User: The target is a DUF317 domain-containing protein from Pseudonocardiaceae, possibly a single domain of it: MTGHSGDEAHEQVHRLIDRGWSFVGTPTQGLLLRCYDASDAVDTLEVPATGDCLAWRTHVDGTGERVTWRSRGSLDDCVRALLELPEPTEHGRSGSAPERPS
The starting binder is a nanobody (VHH): EVQLLESGGGEVQPGGSLRLSCAASGFTGPAPVMHWYRQAPGKQREWVSTIDIFGSAKYAESVKGRFTISRDNAKNTLYLQMSSLRAEDTAVYYCARFHGGEGFTWVWGQGTLVTVKP

This is the structural model for those sequences.
Amino acid sequence: MTGHSGDEAHEQVHRLIDRGWSFVGTPTQGLLLRCYDASDAVDTLEVPATGDCLAWRTHVDGTGERVTWRSRGSLDDCVRALLELPEPTEHGRSGSAPERPS
Amino acid sequence: EVQLLESGGGEVQPGGSLRLSCAASGFTGPAPVMHWYRQAPGKQREWVSTIDIFGSAKYAESVKGRFTISRDNAKNTLYLQMSSLRAEDTAVYYCARFHGGEGFTWVWGQGTLVTVKP
């Protein structure tokens, strides 16, 4: 049995697009984003040509940007996690902070 | 190796303008979100502006209406057009992006100094 990776990827991407995500394709990877203006949050899914997909949520405020949720895995795993992720709230100040320049 | 490199800083009089650039290299593609931060001597780094890959921008209240963030995804370059500069804008300006690759890390540039003289 062959799972047709392109067809399955298309279906998973479409599930996110139905939820208001925007797709950006590149020659080497796919990228999906959802911005939440009310909570200053951005959800990101990176679909590389090879290897794990990466999903994360960041919040931007007057003190910095913080990663408040992240997931790594198959496209299915990341899309499922993102679809189950509650919409962000404005209290996402406790999370990863940007590192200072080296 | 991934790298961000800022340029365009310098000295300017109050009310003046500068345009900062940030060239990204070594990444597999453009960032989903890119940022400008700044740090005055002895102060904590402060967020200035953010732009997503579609061009939608957000600004710190202190710079709204004076600064414009933009990006050129084909050149992998981020810009900050600064106008109506004030003394409190004096800082080292850094571009930054989250790198989702190995280990979920932040990548920062070396910074470019902007000095607004009295």
Where do they meet?

Reply: Mostly along the target's strands. The binder's CDR1 lies over target L31, L33, V42 and T44, and CDR2 reaches target S22, V24 and D40. CDR3 covers target L54, W56 and V67, while framework residues meet target V60, G64 and E65. Numbering runs sequentially along each chain, with no antibody scheme. All structures and binding effects here are computed, and only experiments could confirm them.

User: Each variant is built on the best design so far, the incumbent, and compared with it. What does the binder swap H35→K in CDR1 do?

Reply: It underperforms in silico. Binder H35 rests against target E65 and hydrogen-bonds to it. Lysine might seem a natural partner for glutamate, but it has no reliable modelled position. The ring's shape and bonding geometry may matter more than a positive charge.

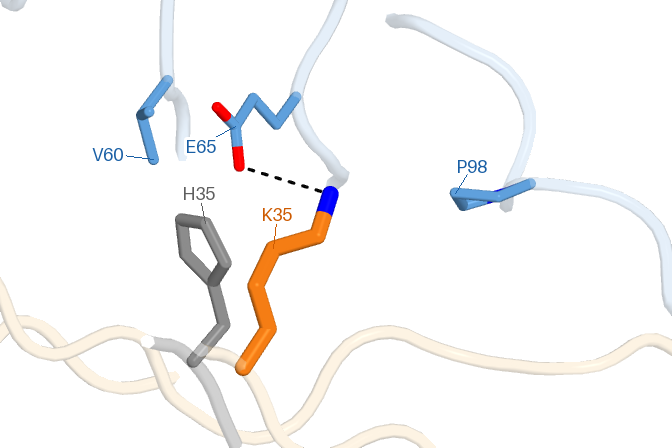
Binder H35→K, with the old side chain in gray, the new one in orange, and target V60, E65 and P98 in blue. In every panel, a dashed line is a polar contact in that particular model; a bond that most other predictions lack is treated as absent in the text.

User: What about G101→Y in CDR3?

Reply: That variant scores about level with the incumbent, so glycine stays. Binder G101 only grazes target L54, whereas tyrosine lies against target P48 and L54. The contacts don't explain why the added packing brings no predicted gain.

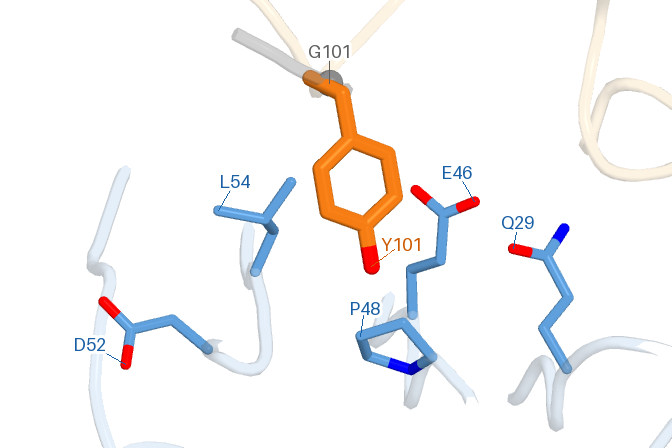
Binder G101→Y beside target E46, P48 and L54.

User: How does P32→L in CDR1 fare?

Reply: It is predicted to diminish binding. Binder P32 nestles among target L31, L33, T44 and W56, a largely nonpolar patch. Leucine is nonpolar too, but its placement is uncertain. It may be too bulky, or the loop may need proline's rigidity.

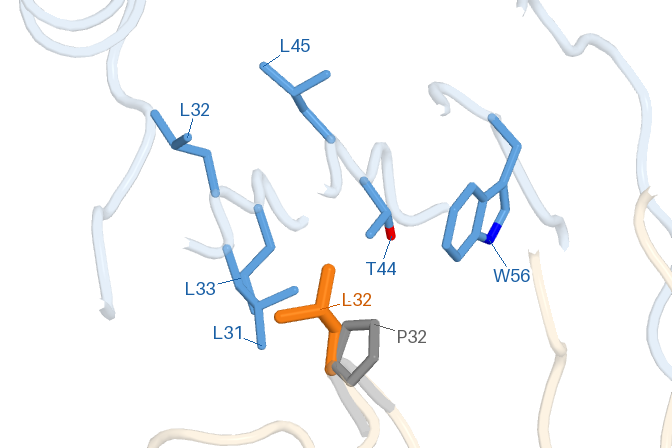
Binder P32→L among target L31, L33, T44 and W56.

User: And F54→A in CDR2?

Reply: This comes out behind in the prediction. Binder F54 covers target S22, V24 and L33. The alanine variant gives no dependable structure, but a methyl group would presumably leave much of that surface uncovered.

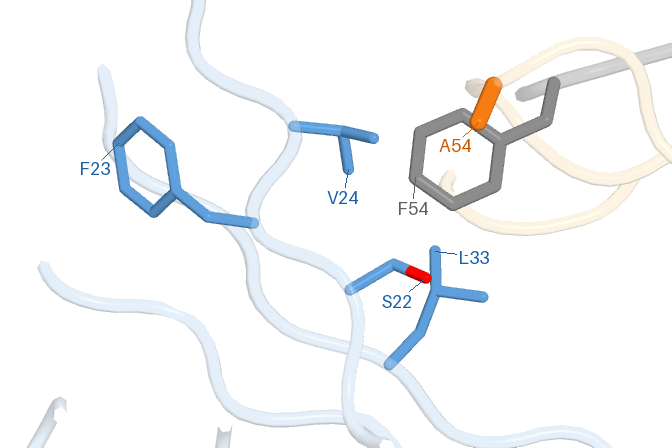
Binder F54→A near target S22, V24 and L33.

User: What happens with G100→L in CDR3?

Reply: The variant scores below the incumbent. Binder G100 makes only glancing contact with target E46, L54 and W56. Where leucine would sit is unclear; it could crowd that space or disfavor a loop shape that glycine allows.

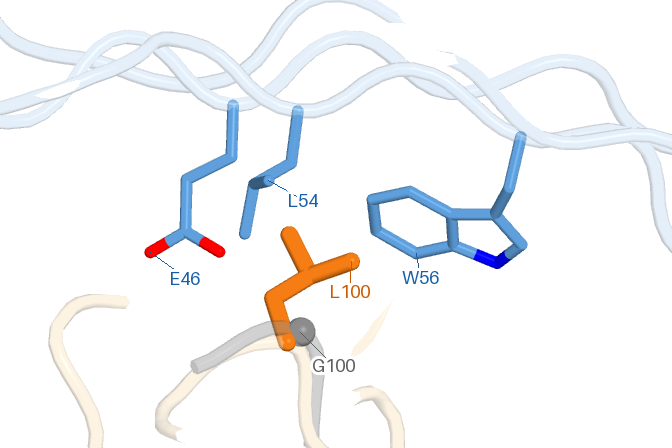
Binder G100→L facing target E46, L54 and W56.

User: What does F104→N do, further along CDR3?

Reply: Asparagine underperforms in silico. The ring of binder F104 lies against target L54, W56, R70 and R72, whose nonpolar and flat groups suit an aromatic partner. The new contacts are unresolved, but a small polar amide probably cannot replace that broad face.

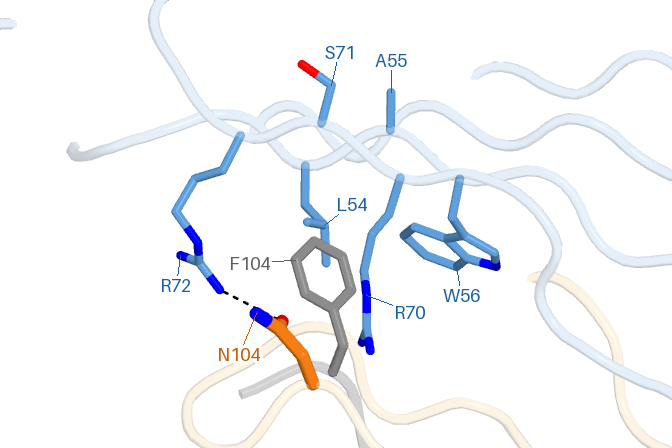
Binder F104→N with target L54, W56, R70 and R72.

User: How about H35→R?

Reply: It comes out behind in the prediction. Arginine cannot be placed with confidence where histidine hydrogen-bonds to target E65. Both long, basic replacements fall short, which suggests that this site favors a compact partner for the glutamate.

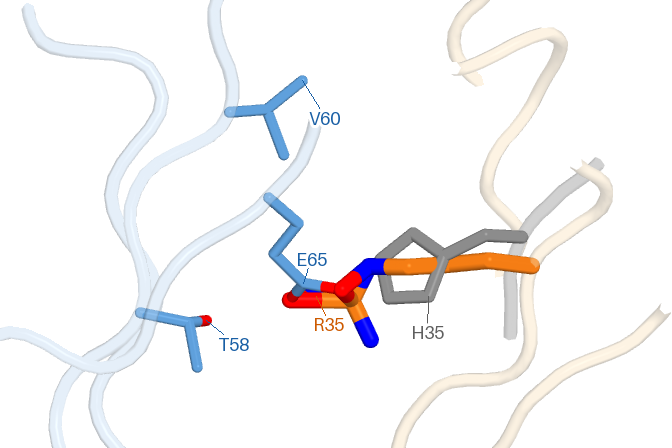
Binder H35→R near target T58, V60 and E65.

User: And F104→M?

Reply: Methionine is also predicted to diminish binding. It keeps the position hydrophobic, but there is no clear picture of it taking over phenylalanine's contacts with target L54, W56, R70 and R72. The likely lesson is that ring shape matters as well as hydrophobicity.

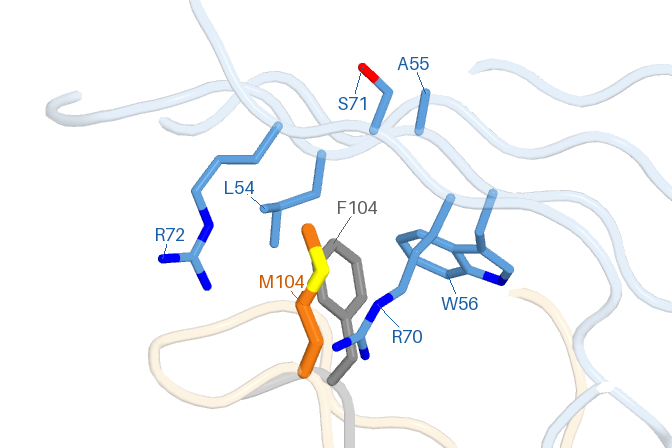
Binder F104→M beside target L54, W56, R70 and R72.

User: What is the effect of K58→L in CDR2?

Reply: It scores below the incumbent. Binder K58 forms a salt bridge with target D40. Leucine's position is uncertain, but an uncharged side chain cannot make that pairing, which plausibly accounts for the drop.

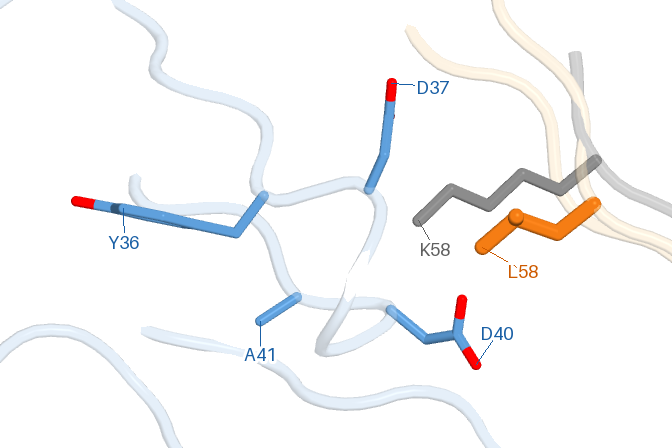
Binder K58→L near target D37 and D40.

User: Suppose I53→M, F54→A and F104→I come together?

Reply: The combination underperforms in silico. Binder I53 and F54 share target V24 and L33, while binder F104 covers the patch around target W56. None of the replacements has a trustworthy placement. Removing both aromatic rings probably costs packing, and F54→A is unfavorable alone, but each swap's share here is unknown.

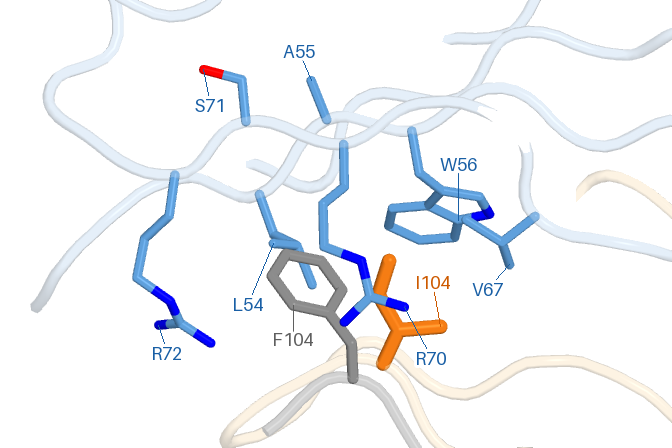
Binder F104→I with target L54, W56, V67 and R70.

User: What about T50→V in CDR2?

Reply: The prediction is essentially unchanged, and threonine stays. Binder T50 just brushes target V60. Valine's contacts are uncertain, but it is nearly the same size, with a methyl replacing the hydroxyl, so that hydroxyl seems to contribute little.

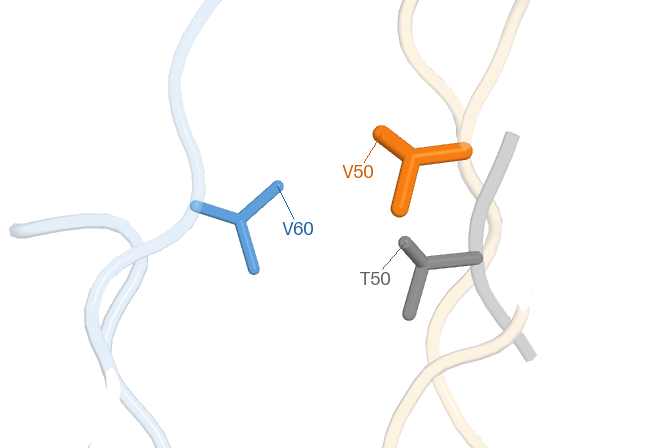
Binder T50→V next to target V60.

User: How does P32→I do?

Reply: Isoleucine scores below proline. It has no well-defined position in the patch of target L31, L33, T44 and W56 that proline occupies. Together with the leucine result, this points to a need for proline's compact ring or constrained backbone.

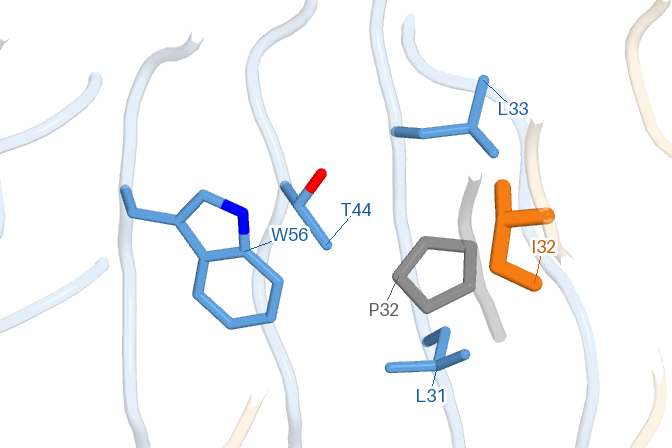
Binder P32→I among target L31, L33, T44 and W56.

User: What about I53→F and F54→I in CDR2, with F98→L in CDR3?

Reply: This variant outperforms the start in silico and becomes the incumbent, carrying all three swaps forward. Binder F53 keeps isoleucine's contacts with target V24 and L33, now with a broader ring. Binder position 54 leaves target S22, V24 and L33 for C35, and binder position 98 moves from target W56 and V67 to E65.

Elsewhere, binder V33 gains target E65 and binder F104 gains target V67. Binder Y37 leaves target G64 and shifts its hydrogen bond from the backbone of target E65 to that of T63, while binder T28 loses its hydrogen bond to target Q29. The interface may settle into a better overall fit, but no single swap can take the credit.

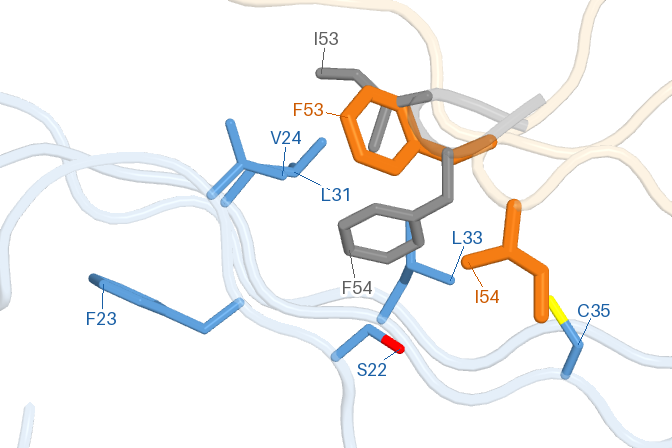
Binder I53→F and F54→I beside target S22, V24, L33 and C35.

User: What do D52→T, K58→L and W106→F do together?

Reply: They come out far behind in the prediction. In CDR2, binder D52 touches target C35 but sits near the like-charged target D37, and binder K58 pairs with target D40. In CDR3, binder W106 lies on target E65 and P98. The new side chains cannot be reliably located. Any relief of repulsion may be outweighed by losing the salt bridge and shrinking the ring, though these effects are not separated.

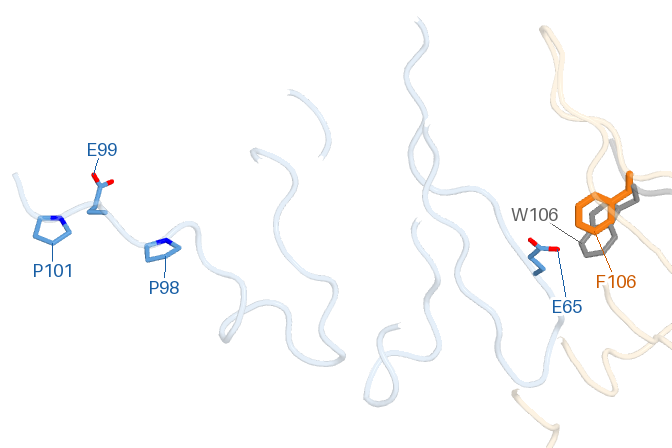
Binder W106→F near target E65 and P98.

User: And G100→L on this incumbent?

Reply: It scores far below the incumbent. Binder G100 now lightly touches target L54 and R72, and leucine again has no dependable placement. A setback in both backgrounds suggests that leucine suits this point in the loop poorly.

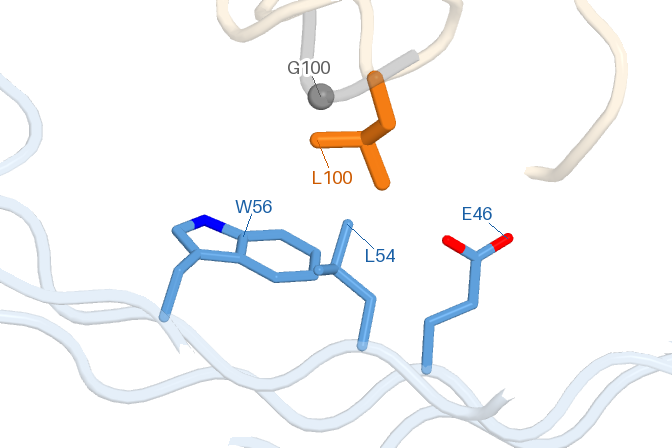
Binder G100→L beside target E46, L54 and W56.

User: What does I54→P do?

Reply: It roughly ties in silico, so isoleucine stays. Both residues rest on target C35, and binder V33 picks up target V60 in the variant. With phenylalanine at binder position 53, a modest nonpolar neighbor appears sufficient.

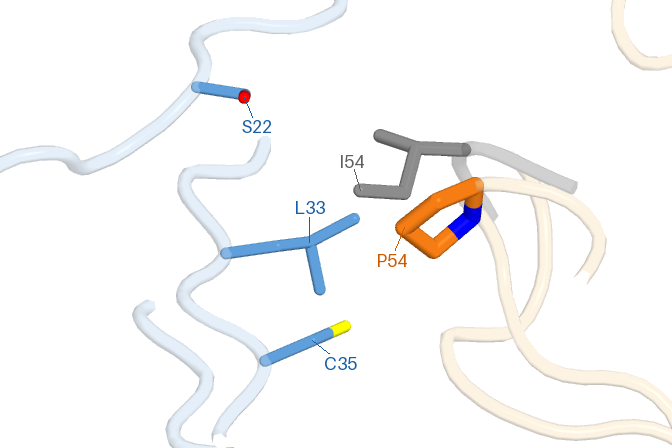
Binder I54→P with target S22, L33 and C35.

User: How about G29→F in CDR1?

Reply: This swap is predicted to boost binding and joins the incumbent. Binder G29 has no consistent contact with the target, whereas phenylalanine reaches target G30, E46, V47 and P48. The ring probably helps by extending the interface over surface that glycine cannot reach.

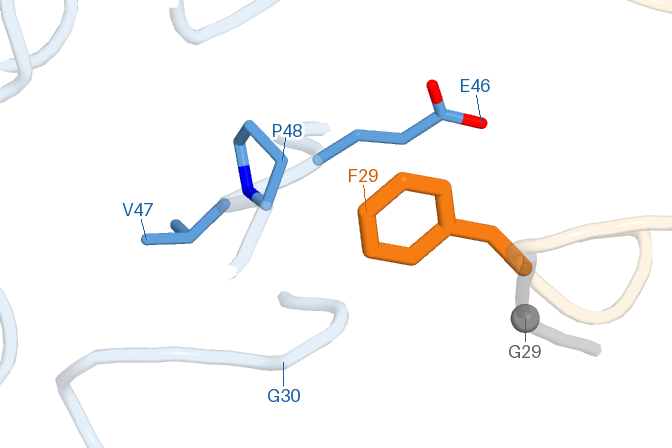
Binder G29→F near target G30, E46, V47 and P48.

User: What happens with G100→P?

Reply: Proline comes out ahead in the prediction and is kept. Where glycine only skims target L54, proline sits against target L54 and W56. Binder F29 also gains target L31 and binder V33 gains target V60, while binder F104 gives up target L54. Since leucine is unfavorable here in the earlier backgrounds, the benefit probably comes from compact packing, a stiffer loop, or both.

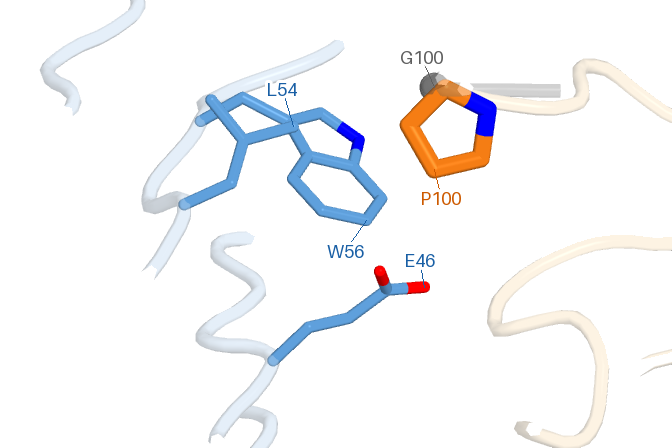
Binder G100→P facing target E46, L54 and W56.

User: And F29→Y, S56→T and F104→Y together?

Reply: That variant underperforms in silico, so the incumbent stands. Binder Y29 still covers target Q29, G30, L31 and E46, but trades packing against target V47 and P48 for a hydrogen bond to the V47 backbone. In CDR2, binder T56 keeps serine's hydrogen bond to target D37 and adds packing there.

Binder Y104 makes no lasting contact, where phenylalanine meets target W56, V67 and R70. Binder P30 also loses target L31, and binder P100 loses target L54. The lost CDR3 packing is a plausible cause, although no swap is isolated.

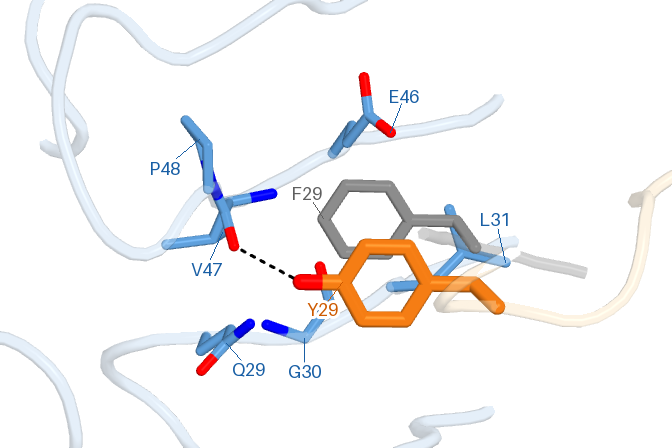
Binder F29→Y among target Q29, L31, E46, V47 and P48.

User: Which design is best overall?

Reply: The one carrying G29→F, I53→F, F54→I, F98→L and G100→P. It scores far above the start, and its interface is predicted with confidence. Its sequence is: EVQLLESGGGEVQPGGSLRLSCAASGFTFPAPVMHWYRQAPGKQREWVSTIDFIGSAKYAESVKGRFTISRDNAKNTLYLQMSSLRAEDTAVYYCARLHPGEGFTWVWGQGTLVTVKP

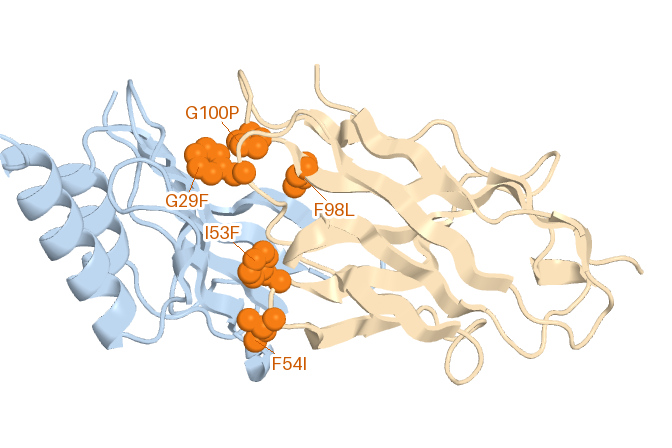
The whole final complex, with the target in pale blue, the binder in pale orange and the side chains that differ from the start as orange spheres.

User: What does this target want from a binder?

Reply: The predictions favor well-fitted nonpolar packing across its strands. Phenylalanine serves at binder position 29 against target G30, L31 and E46 to P48, and at binder position 104 against target W56, V67 and R70. Binder F53 covers target V24 and L33, though its support comes only from a combined swap. Beside it, isoleucine or proline suits target C35. Compact, rigid proline is favored at binder position 32, on target T44, and at binder position 100, on target L54 and W56.

The favored polar anchors are binder H35 with target E65 and binder K58 with target D40. In the model, binder S56 also hydrogen-bonds to target D37, and binder Y37 to the backbone of target T63.

On the binder, the predictions argue against lysine or arginine at 35, leucine or isoleucine at 32, leucine at 58 or 100, and asparagine or methionine at 104, where tyrosine is also suspect. Alanine at 54 is disfavored in the starting background. At these positions, shape appears to matter as much as matching charge or hydrophobicity.